# Nanobody replacements against a Flavobacteriaceae protein-tyrosine-phosphatase

The starting design is a 115-residue nanobody (VHH) modelled against helices and adjoining loops of a protein-tyrosine-phosphatase from a Flavobacteriaceae bacterium. All structures and binding outcomes here are computed predictions, not measurements.

Target sequence: MRNRILIVCLGNICRSPLAQGIFESYVTEKDILIDSAATSNYHQNASPDHRSIKVGLKHNIDITSQRSRQIKASDFYDFNEIYAVDQSVFETLLKLAPKKEFKHKVKMIDNRDVHDPYYGNEDDFEAVFQHLDSCIQKLIS

Starting design: EVQLVESGGGLVQAGESLRLSCAASGSIGIIEVMGWYRQPPGKQREGVAAILENDDEAYAESVKGRFAISKANAKNTVYLQMNSLRPEDTAVYYCKVIEDAVEYWGQGTQVTVSS

A model of the two together, with the target as the first chain:
Amino acid sequence: MRNRILIVCLGNICRSPLAQGIFESYVTEKDILIDSAATSNYHQNASPDHRSIKVGLKHNIDITSQRSRQIKASDFYDFNEIYAVDQSVFETLLKLAPKKEFKHKVKMIDNRDVHDPYYGNEDDFEAVFQHLDSCIQKLIS
Amino acid sequence: EVQLVESGGGLVQAGESLRLSCAASGSIGIIEVMGWYRQPPGKQREGVAAILENDDEAYAESVKGRFAISKANAKNTVYLQMNSLRPEDTAVYYCKVIEDAVEYWGQGTQVTVSS
């Protein structure tokens, strides 16, 4: 049985697609399944934000084939660990958990929020990439 | 379904240039991404450059400033101009296209840079 990790942000177009790609780059030699999803329904079956694609490729992370989706109740059964990129997402996931016992699966990806770069510039996307890369390295070490 | 034909590879000396081309045929949908990937000897395939639907260009840090991606709008063709080539650029170069969330890959073209 693979370890199954879900990474969640608000829209699943900027932060969680990068986190998934970064995670996958570090665990290709492990039996681990990585996926990502959104708490909102703002983007359905959408490509990642082009700015996330751009910063990913800069760092040799290809997210171009990912498509956005909203988290569903079955995800709490199917995934062993569910990471929120910020406190707001974390609190939302706790409310969405179908059973009280699934709340232990919900964790913050880092002890501080990963900034939402949606209204930002290229520097914000680079900062998000660096933050995610740093905290993911700690998680897998 | 999309079919990709790469051309332009070869053997060159360090400091020289090459231009790769990749023609996509059979496209009936929206091409979202066109890009170039490479697999150096004994290493994993890595991204090189991509051109996005909004014509934004993305580059791996190792090639930024030396390589330039472009496309011919009417021909569904993507180009990679590779300047100031180095021995570490030696690899099989692959074209990739994403159309309607589906990945298509070319068969690859060898680029060898001797010192």

Numbering is sequential along each chain and follows no antibody scheme.

The binder's CDR2 lies on a helix, with L52 against target H50 and I53, N54 hydrogen-bonded to target H50, and A58 against target K54 and L57. Framework residues Y37, G47 and E61 form hydrogen bonds with target D62, N60 and K58, respectively.

CDR1 and CDR3 cover the loop that follows. Binder K96 makes a salt bridge with target D62 and a hydrogen bond to target T64, while binder E32 pairs with target R67. Binder V33, I98 and A101 rest along this loop, and binder E103 hydrogen-bonds to target S65, close to the like charge of target D62.

## Trial 1: K96L + I98D

K96L + I98D is predicted to bind far worse than the starting design. Leucine cannot reproduce the lysine's bonds to target D62 and T64, and aspartate puts a charge where isoleucine lay against target T64 and S65. Either could hurt, but the variant cannot be placed reliably.

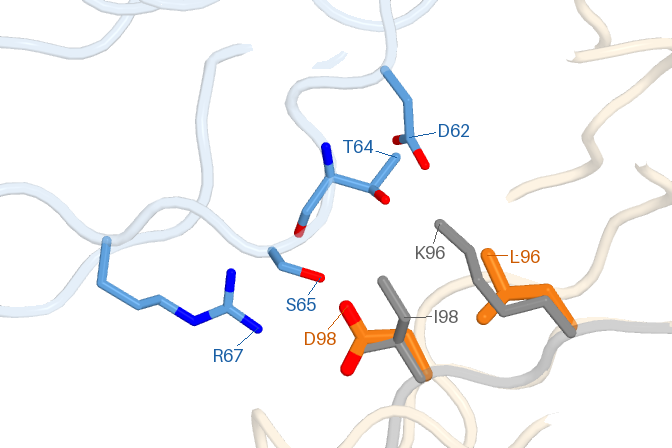
K96L + I98D laid onto the earlier design's pose, with old side chains gray, new ones orange and target D62, T64, S65 and R67 blue. These views use one predicted model apiece and draw its polar contacts as dashes; the discussion ignores those that don't recur across predictions.

## Trial 2: K96R + I98V

With K96R + I98V, computed binding drops sharply. Arginine keeps the charge that pairs with target D62, and valine is a shorter version of the isoleucine beside target T64 and S65, yet no dependable pose emerges. Exact shape may matter at one or both positions.

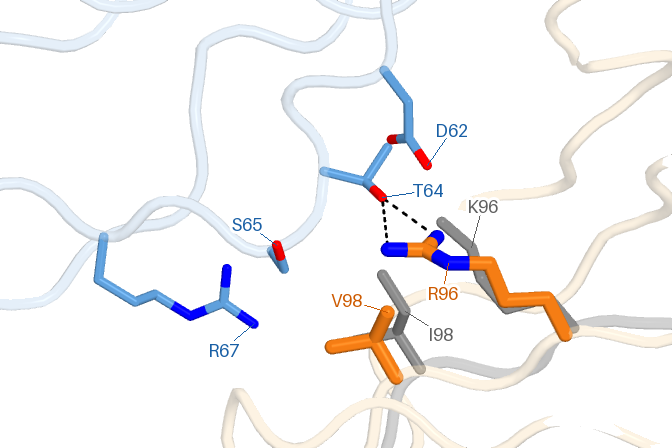
K96R + I98V with target D62, T64, S65 and R67.

## Trial 3: E32N + E103R

The modelled interface deteriorates severely with E32N + E103R. Asparagine gives up the salt bridge to target R67, and a long cation replaces the glutamate bonded to target S65. Arginine might suit nearby target D62, but the pose is too uncertain to show this.

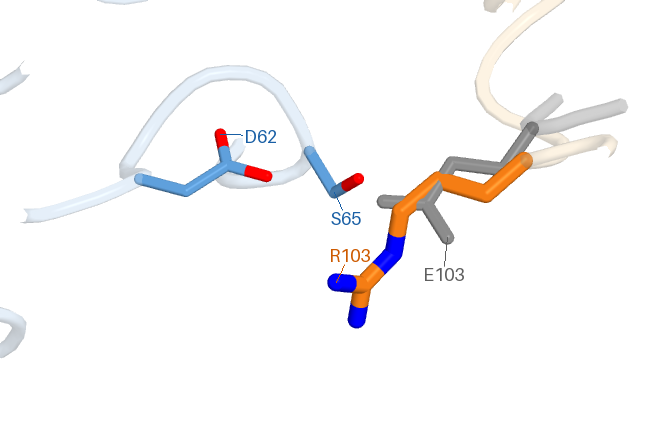
E103R with target D62 and S65.

## Trial 4: I98N + E103N

I98N + E103N is predicted to destabilize the complex. It removes a like charge near target D62, but also the nonpolar side chain against target T64 and S65. The loss may outweigh the relief, although the new contacts are unresolved.

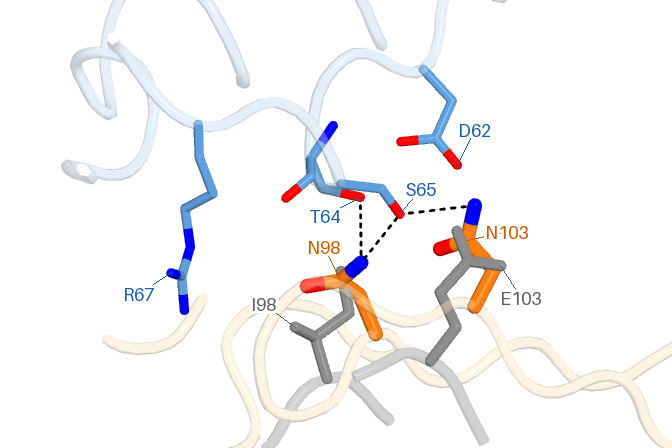
I98N + E103N with target D62, T64, S65 and R67.

## Trial 5: E57K

Computed binding goes down with E57K. The original glutamate only grazes target K54, and the variant has no reliable placement. Repulsion between the new lysine and this lysine-bearing helix is a plausible cause.

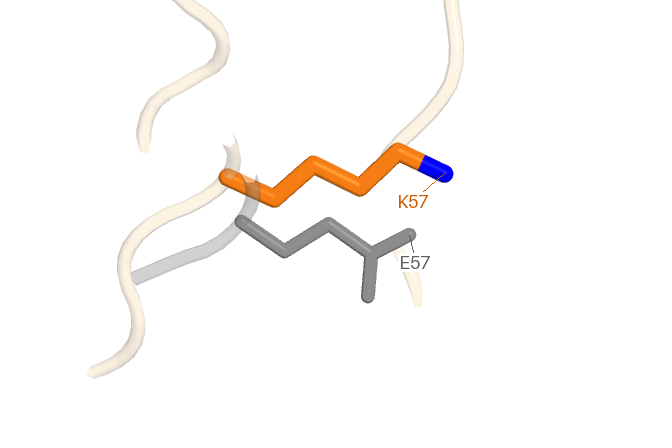
E57K, with no target residue close enough to be drawn.

## Trial 6: E32I + K96Y

E32I + K96Y is predicted to bind much worse. Both starting salt bridges, to target R67 and D62, lose their binder partners. This may be why no convincing pose remains, though the two effects cannot be separated.

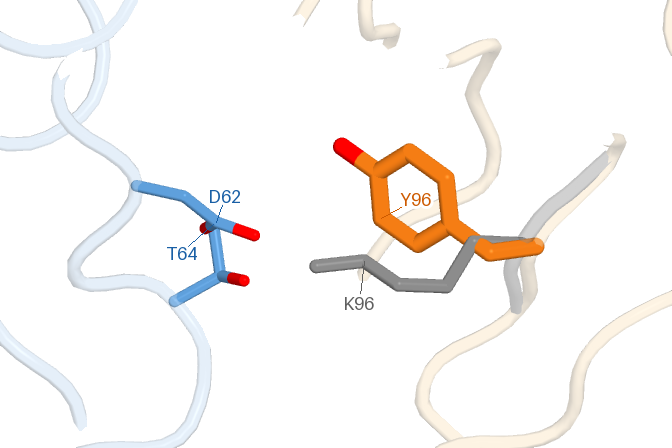
K96Y laid onto the earlier design's pose, with target D62 and T64.

## Trial 7: N54F

The modelled interface improves greatly with N54F. Phenylalanine gives up the hydrogen bond to target H50 but stays against its ring. Binder E53 now meets target H50, binder L52 reaches target K54, and binder E32 bonds to target S47, while binder G47 loses its backbone bond to target N60. A closer fit around the helix may explain the gain. N54F is carried forward in the best design so far.

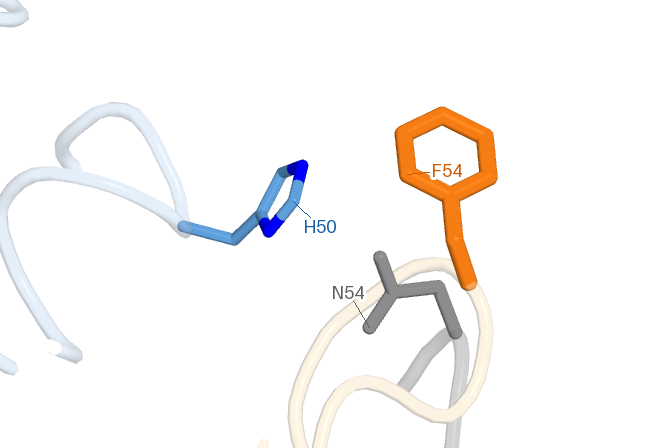
N54F with target H50.

## Trial 8: Y59V + V102W

Y59V + V102W leaves computed binding about the same. Before and after, binder position 59 only skims target L57 and K58, as position 102 does target R67, which suggests that both are peripheral. Binder D56 loses a hydrogen bond to target H50. Neither replacement is kept.

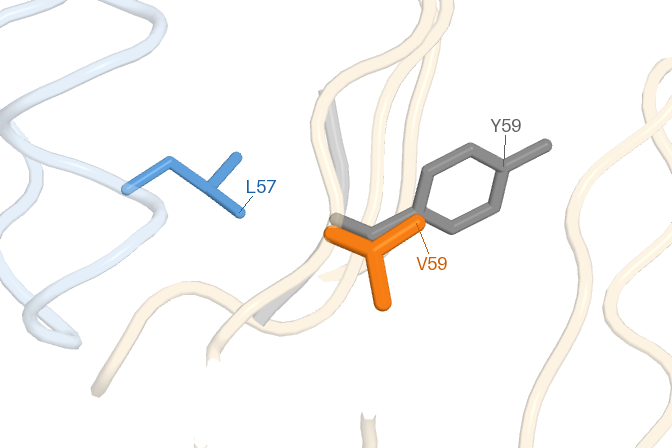
Y59V with target L57.

## Trial 9: A101M

A101M is predicted to bind worse than the best design so far. Methionine keeps alanine's contact with target R67 and reaches target N45, and the framework gains contacts with target T28 and N60. However, binder L52 leaves target H50 and K54, and binder E32 loses its bond to target S47. The longer side chain may shift how the nanobody sits.

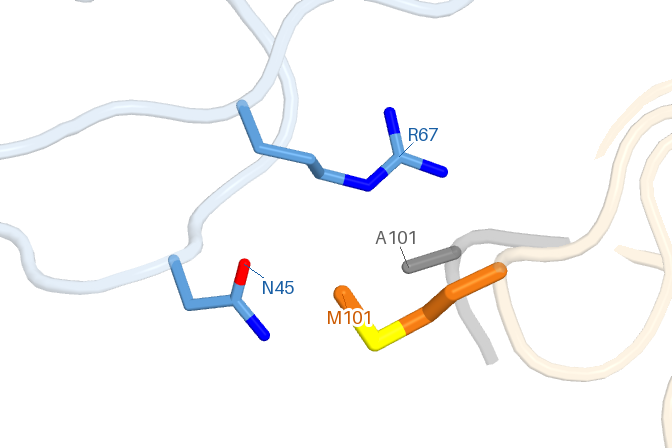
A101M with target N45 and R67.

## Trial 10: I98F

I98F is predicted to destabilize the complex severely. Isoleucine sits against target T64, whereas the phenylalanine variant finds no trustworthy position. Both are hydrophobic, so the ring is probably too large or the wrong shape.

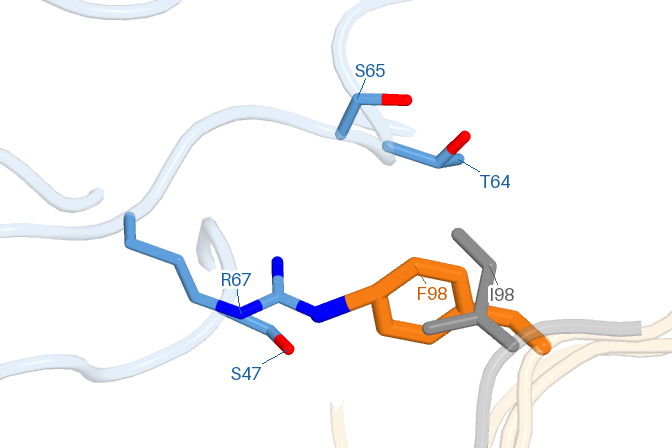
I98F with target S47, T64, S65 and R67.

## Trial 11: L52I + A101G

With L52I + A101G, the modelled interface deteriorates. Isoleucine keeps target H50 and I53 but loses target K54, and glycine hardly reaches target R67. Despite added contacts with target K58 and S65, binder E32 and E53 lose target S47 and H50, and binder E103 again approaches acidic target D62. Looser packing at either replaced position could contribute.

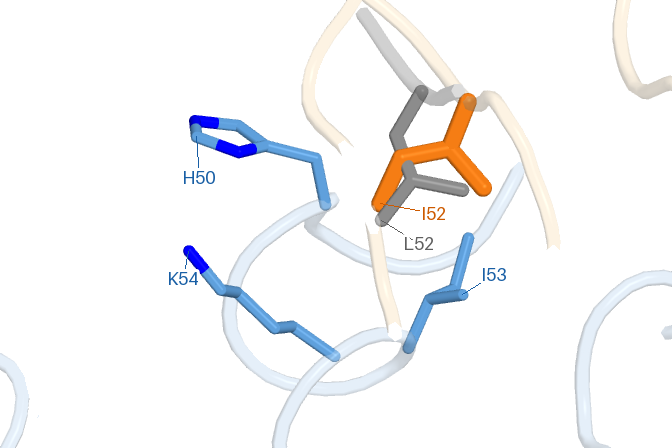
L52I with target H50, I53 and K54.

## Trial 12: E53H + D56N

Computed binding falls steeply with E53H + D56N. Both original acids contact target H50, and binder D56 also forms a salt bridge with target K54. The new arrangement is uncertain, but the result suggests that this helix favors negative charge opposite it.

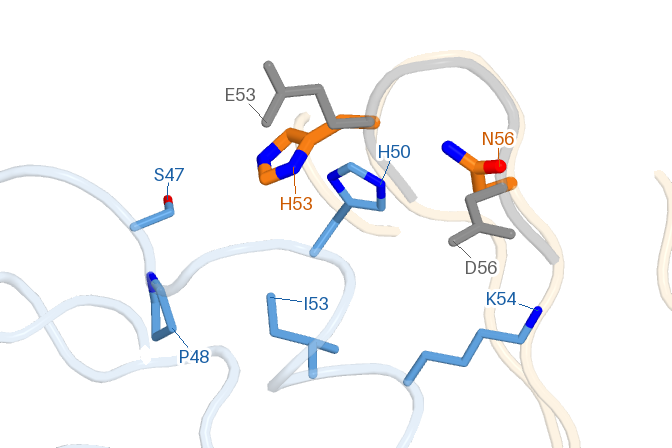
E53H + D56N with target S47, P48, H50, I53 and K54.

## Trial 13: Y59I + E103D

Y59I + E103D is predicted to stabilize the complex. The shorter aspartate keeps the hydrogen bond to target S65, settles against that residue and adds a salt bridge with target R67. Binder K96 also gains a bond to target S65, while position 59 stays marginal. The contacts point toward E103D, but no trial isolates it. Both replacements join N54F in the best design so far.

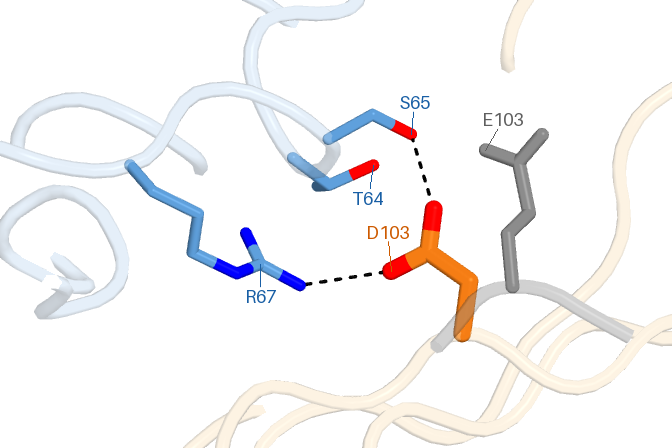
E103D with target T64, S65 and R67.

## Trial 14: L52H + I59E

The modelled interface deteriorates greatly with L52H + I59E. A polar ring replaces the leucine lying across target H50, I53 and K54, and an acid appears near target L57 and K58. Lost leucine packing is a likely contributor, though there is no reliable pose to confirm it.

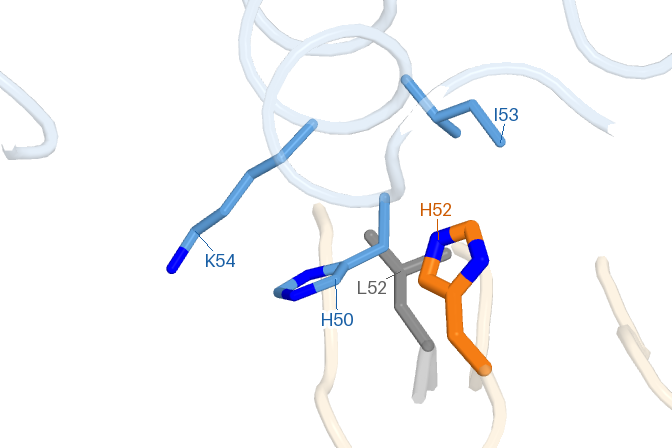
L52H with target H50, I53 and K54.

## Trial 15: A101M

On the updated design, A101M leaves computed binding essentially unchanged. Methionine again touches target N45 and R67, but lacks alanine's backbone hydrogen bond to the latter. As in trial 9, the framework gains contacts with target N60 while binder L52 and E32 lose some of theirs. The contacts do not clearly explain why the exchange is neutral here. Alanine stays.

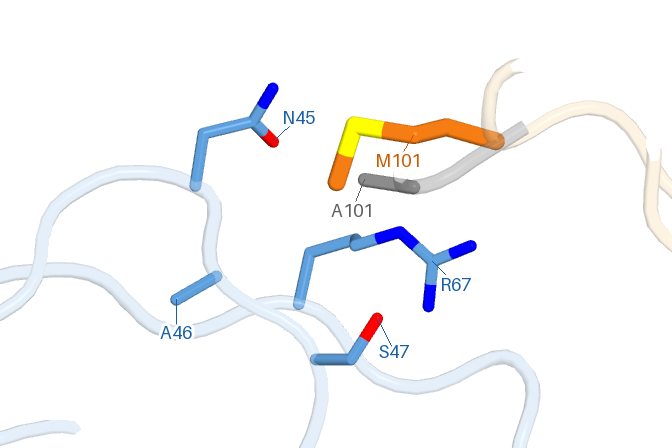
A101M with target N45, A46, S47 and R67.

## Trial 16: A58V

Computed binding declines with A58V. Valine adds target K58 to alanine's contacts with target K54 and L57, and the framework gains contacts with target L57 and N60. Yet binder E57 loses a backbone hydrogen bond to target K54, and binder D56 leaves target H50. The extra bulk may push CDR2 out of place.

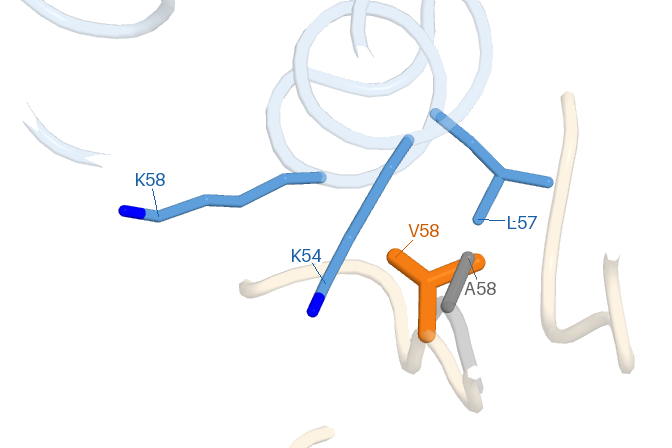
A58V with target K54, L57 and K58.

## Trial 17: D56Y + I59E

D56Y + I59E is predicted to bind worse. Tyrosine still meets target H50 but loses the salt bridge to target K54, while position 59 remains at the margin. Binder L52 and E53 lose helix contacts, and binder E32 switches from target S47 to R67. Losing the acid at position 56 may be the cost, though I59E could share in it.

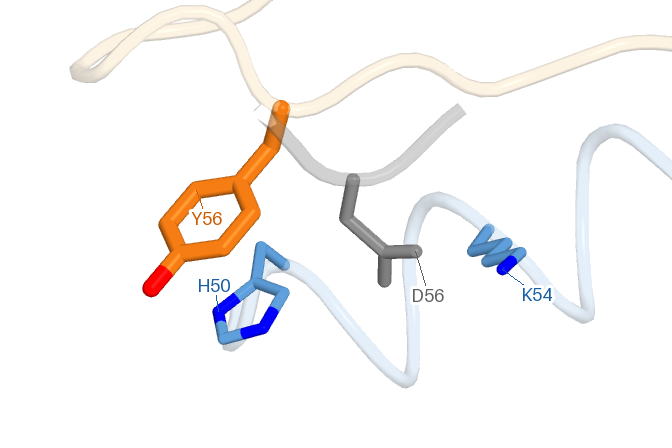
D56Y with target H50 and K54.

## Trial 18: F54N + D56E

Computed binding goes up with F54N + D56E. Asparagine restores the hydrogen bond to target H50 in place of ring packing, while glutamate only brushes target H50 and K54, without aspartate's salt bridge. Binder Q44 bonds to the backbone of target S25, binder E46 meets target N60, and binder E32 trades target S47 for R67. Binder L52 and E53 lose helix contacts.

These changes do not fully explain the gain. Since N54F helped earlier, the preference at position 54 probably depends on the surrounding sequence. Both replacements are kept.

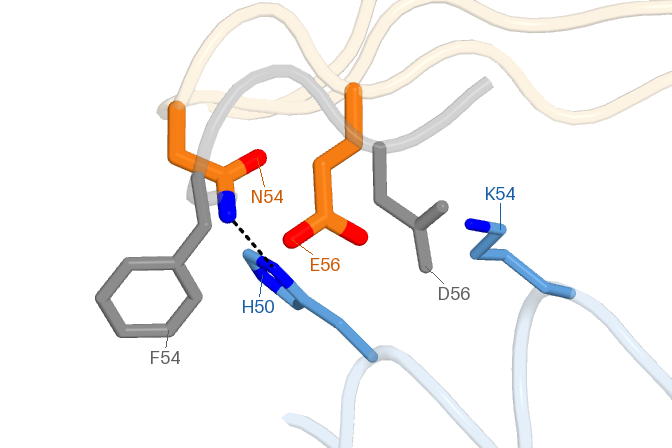
F54N + D56E with target H50 and K54.

## The resulting design: D56E + Y59I + E103D

The best design overall comes from trial 18: EVQLVESGGGLVQAGESLRLSCAASGSIGIIEVMGWYRQPPGKQREGVAAILENDEEAIAESVKGRFAISKANAKNTVYLQMNSLRPEDTAVYYCKVIEDAVDYWGQGTQVTVSS

It is predicted to bind far better than the starting design, and its interface is modelled with confidence.

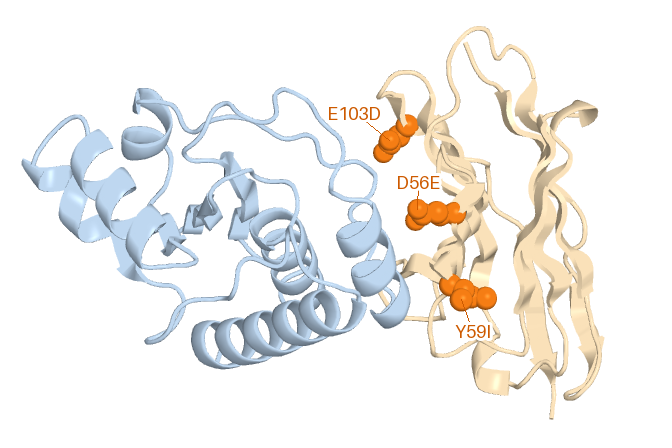
The whole final complex, with the target pale blue, the binder pale orange and the side chains of D56E, Y59I and E103D as orange spheres.

## What this target wants from a binder

Along the target loop from D62 to R67, the predictions favor lysine at binder position 96, bonding to target D62, T64 and S65. They also favor isoleucine at 98 against target T64, glutamate at 32 opposite target R67, and aspartate at 103 bonding to target S65. Much of this evidence comes from paired replacements. Alanine is sufficient at binder position 101.

Along the target helix from H50 to K58, they favor leucine at binder position 52, a small alanine at 58, and acids at 53, 56 and 57. Position 54 can meet target H50 with a ring or a hydrogen bond, depending on context. Binder V33 and framework residues Y37, Q44, E46, G47, E61 and S62 complete the interface, but are untested.

The predictions argue against removing the charges at binder positions 32 and 96, removing or reversing CDR2's negative charge, adding bulk at 58 or 98, and putting polar side chains at 52 or 98. Extra contacts alone do not ensure better computed binding, because a larger side chain can cost its neighbors theirs.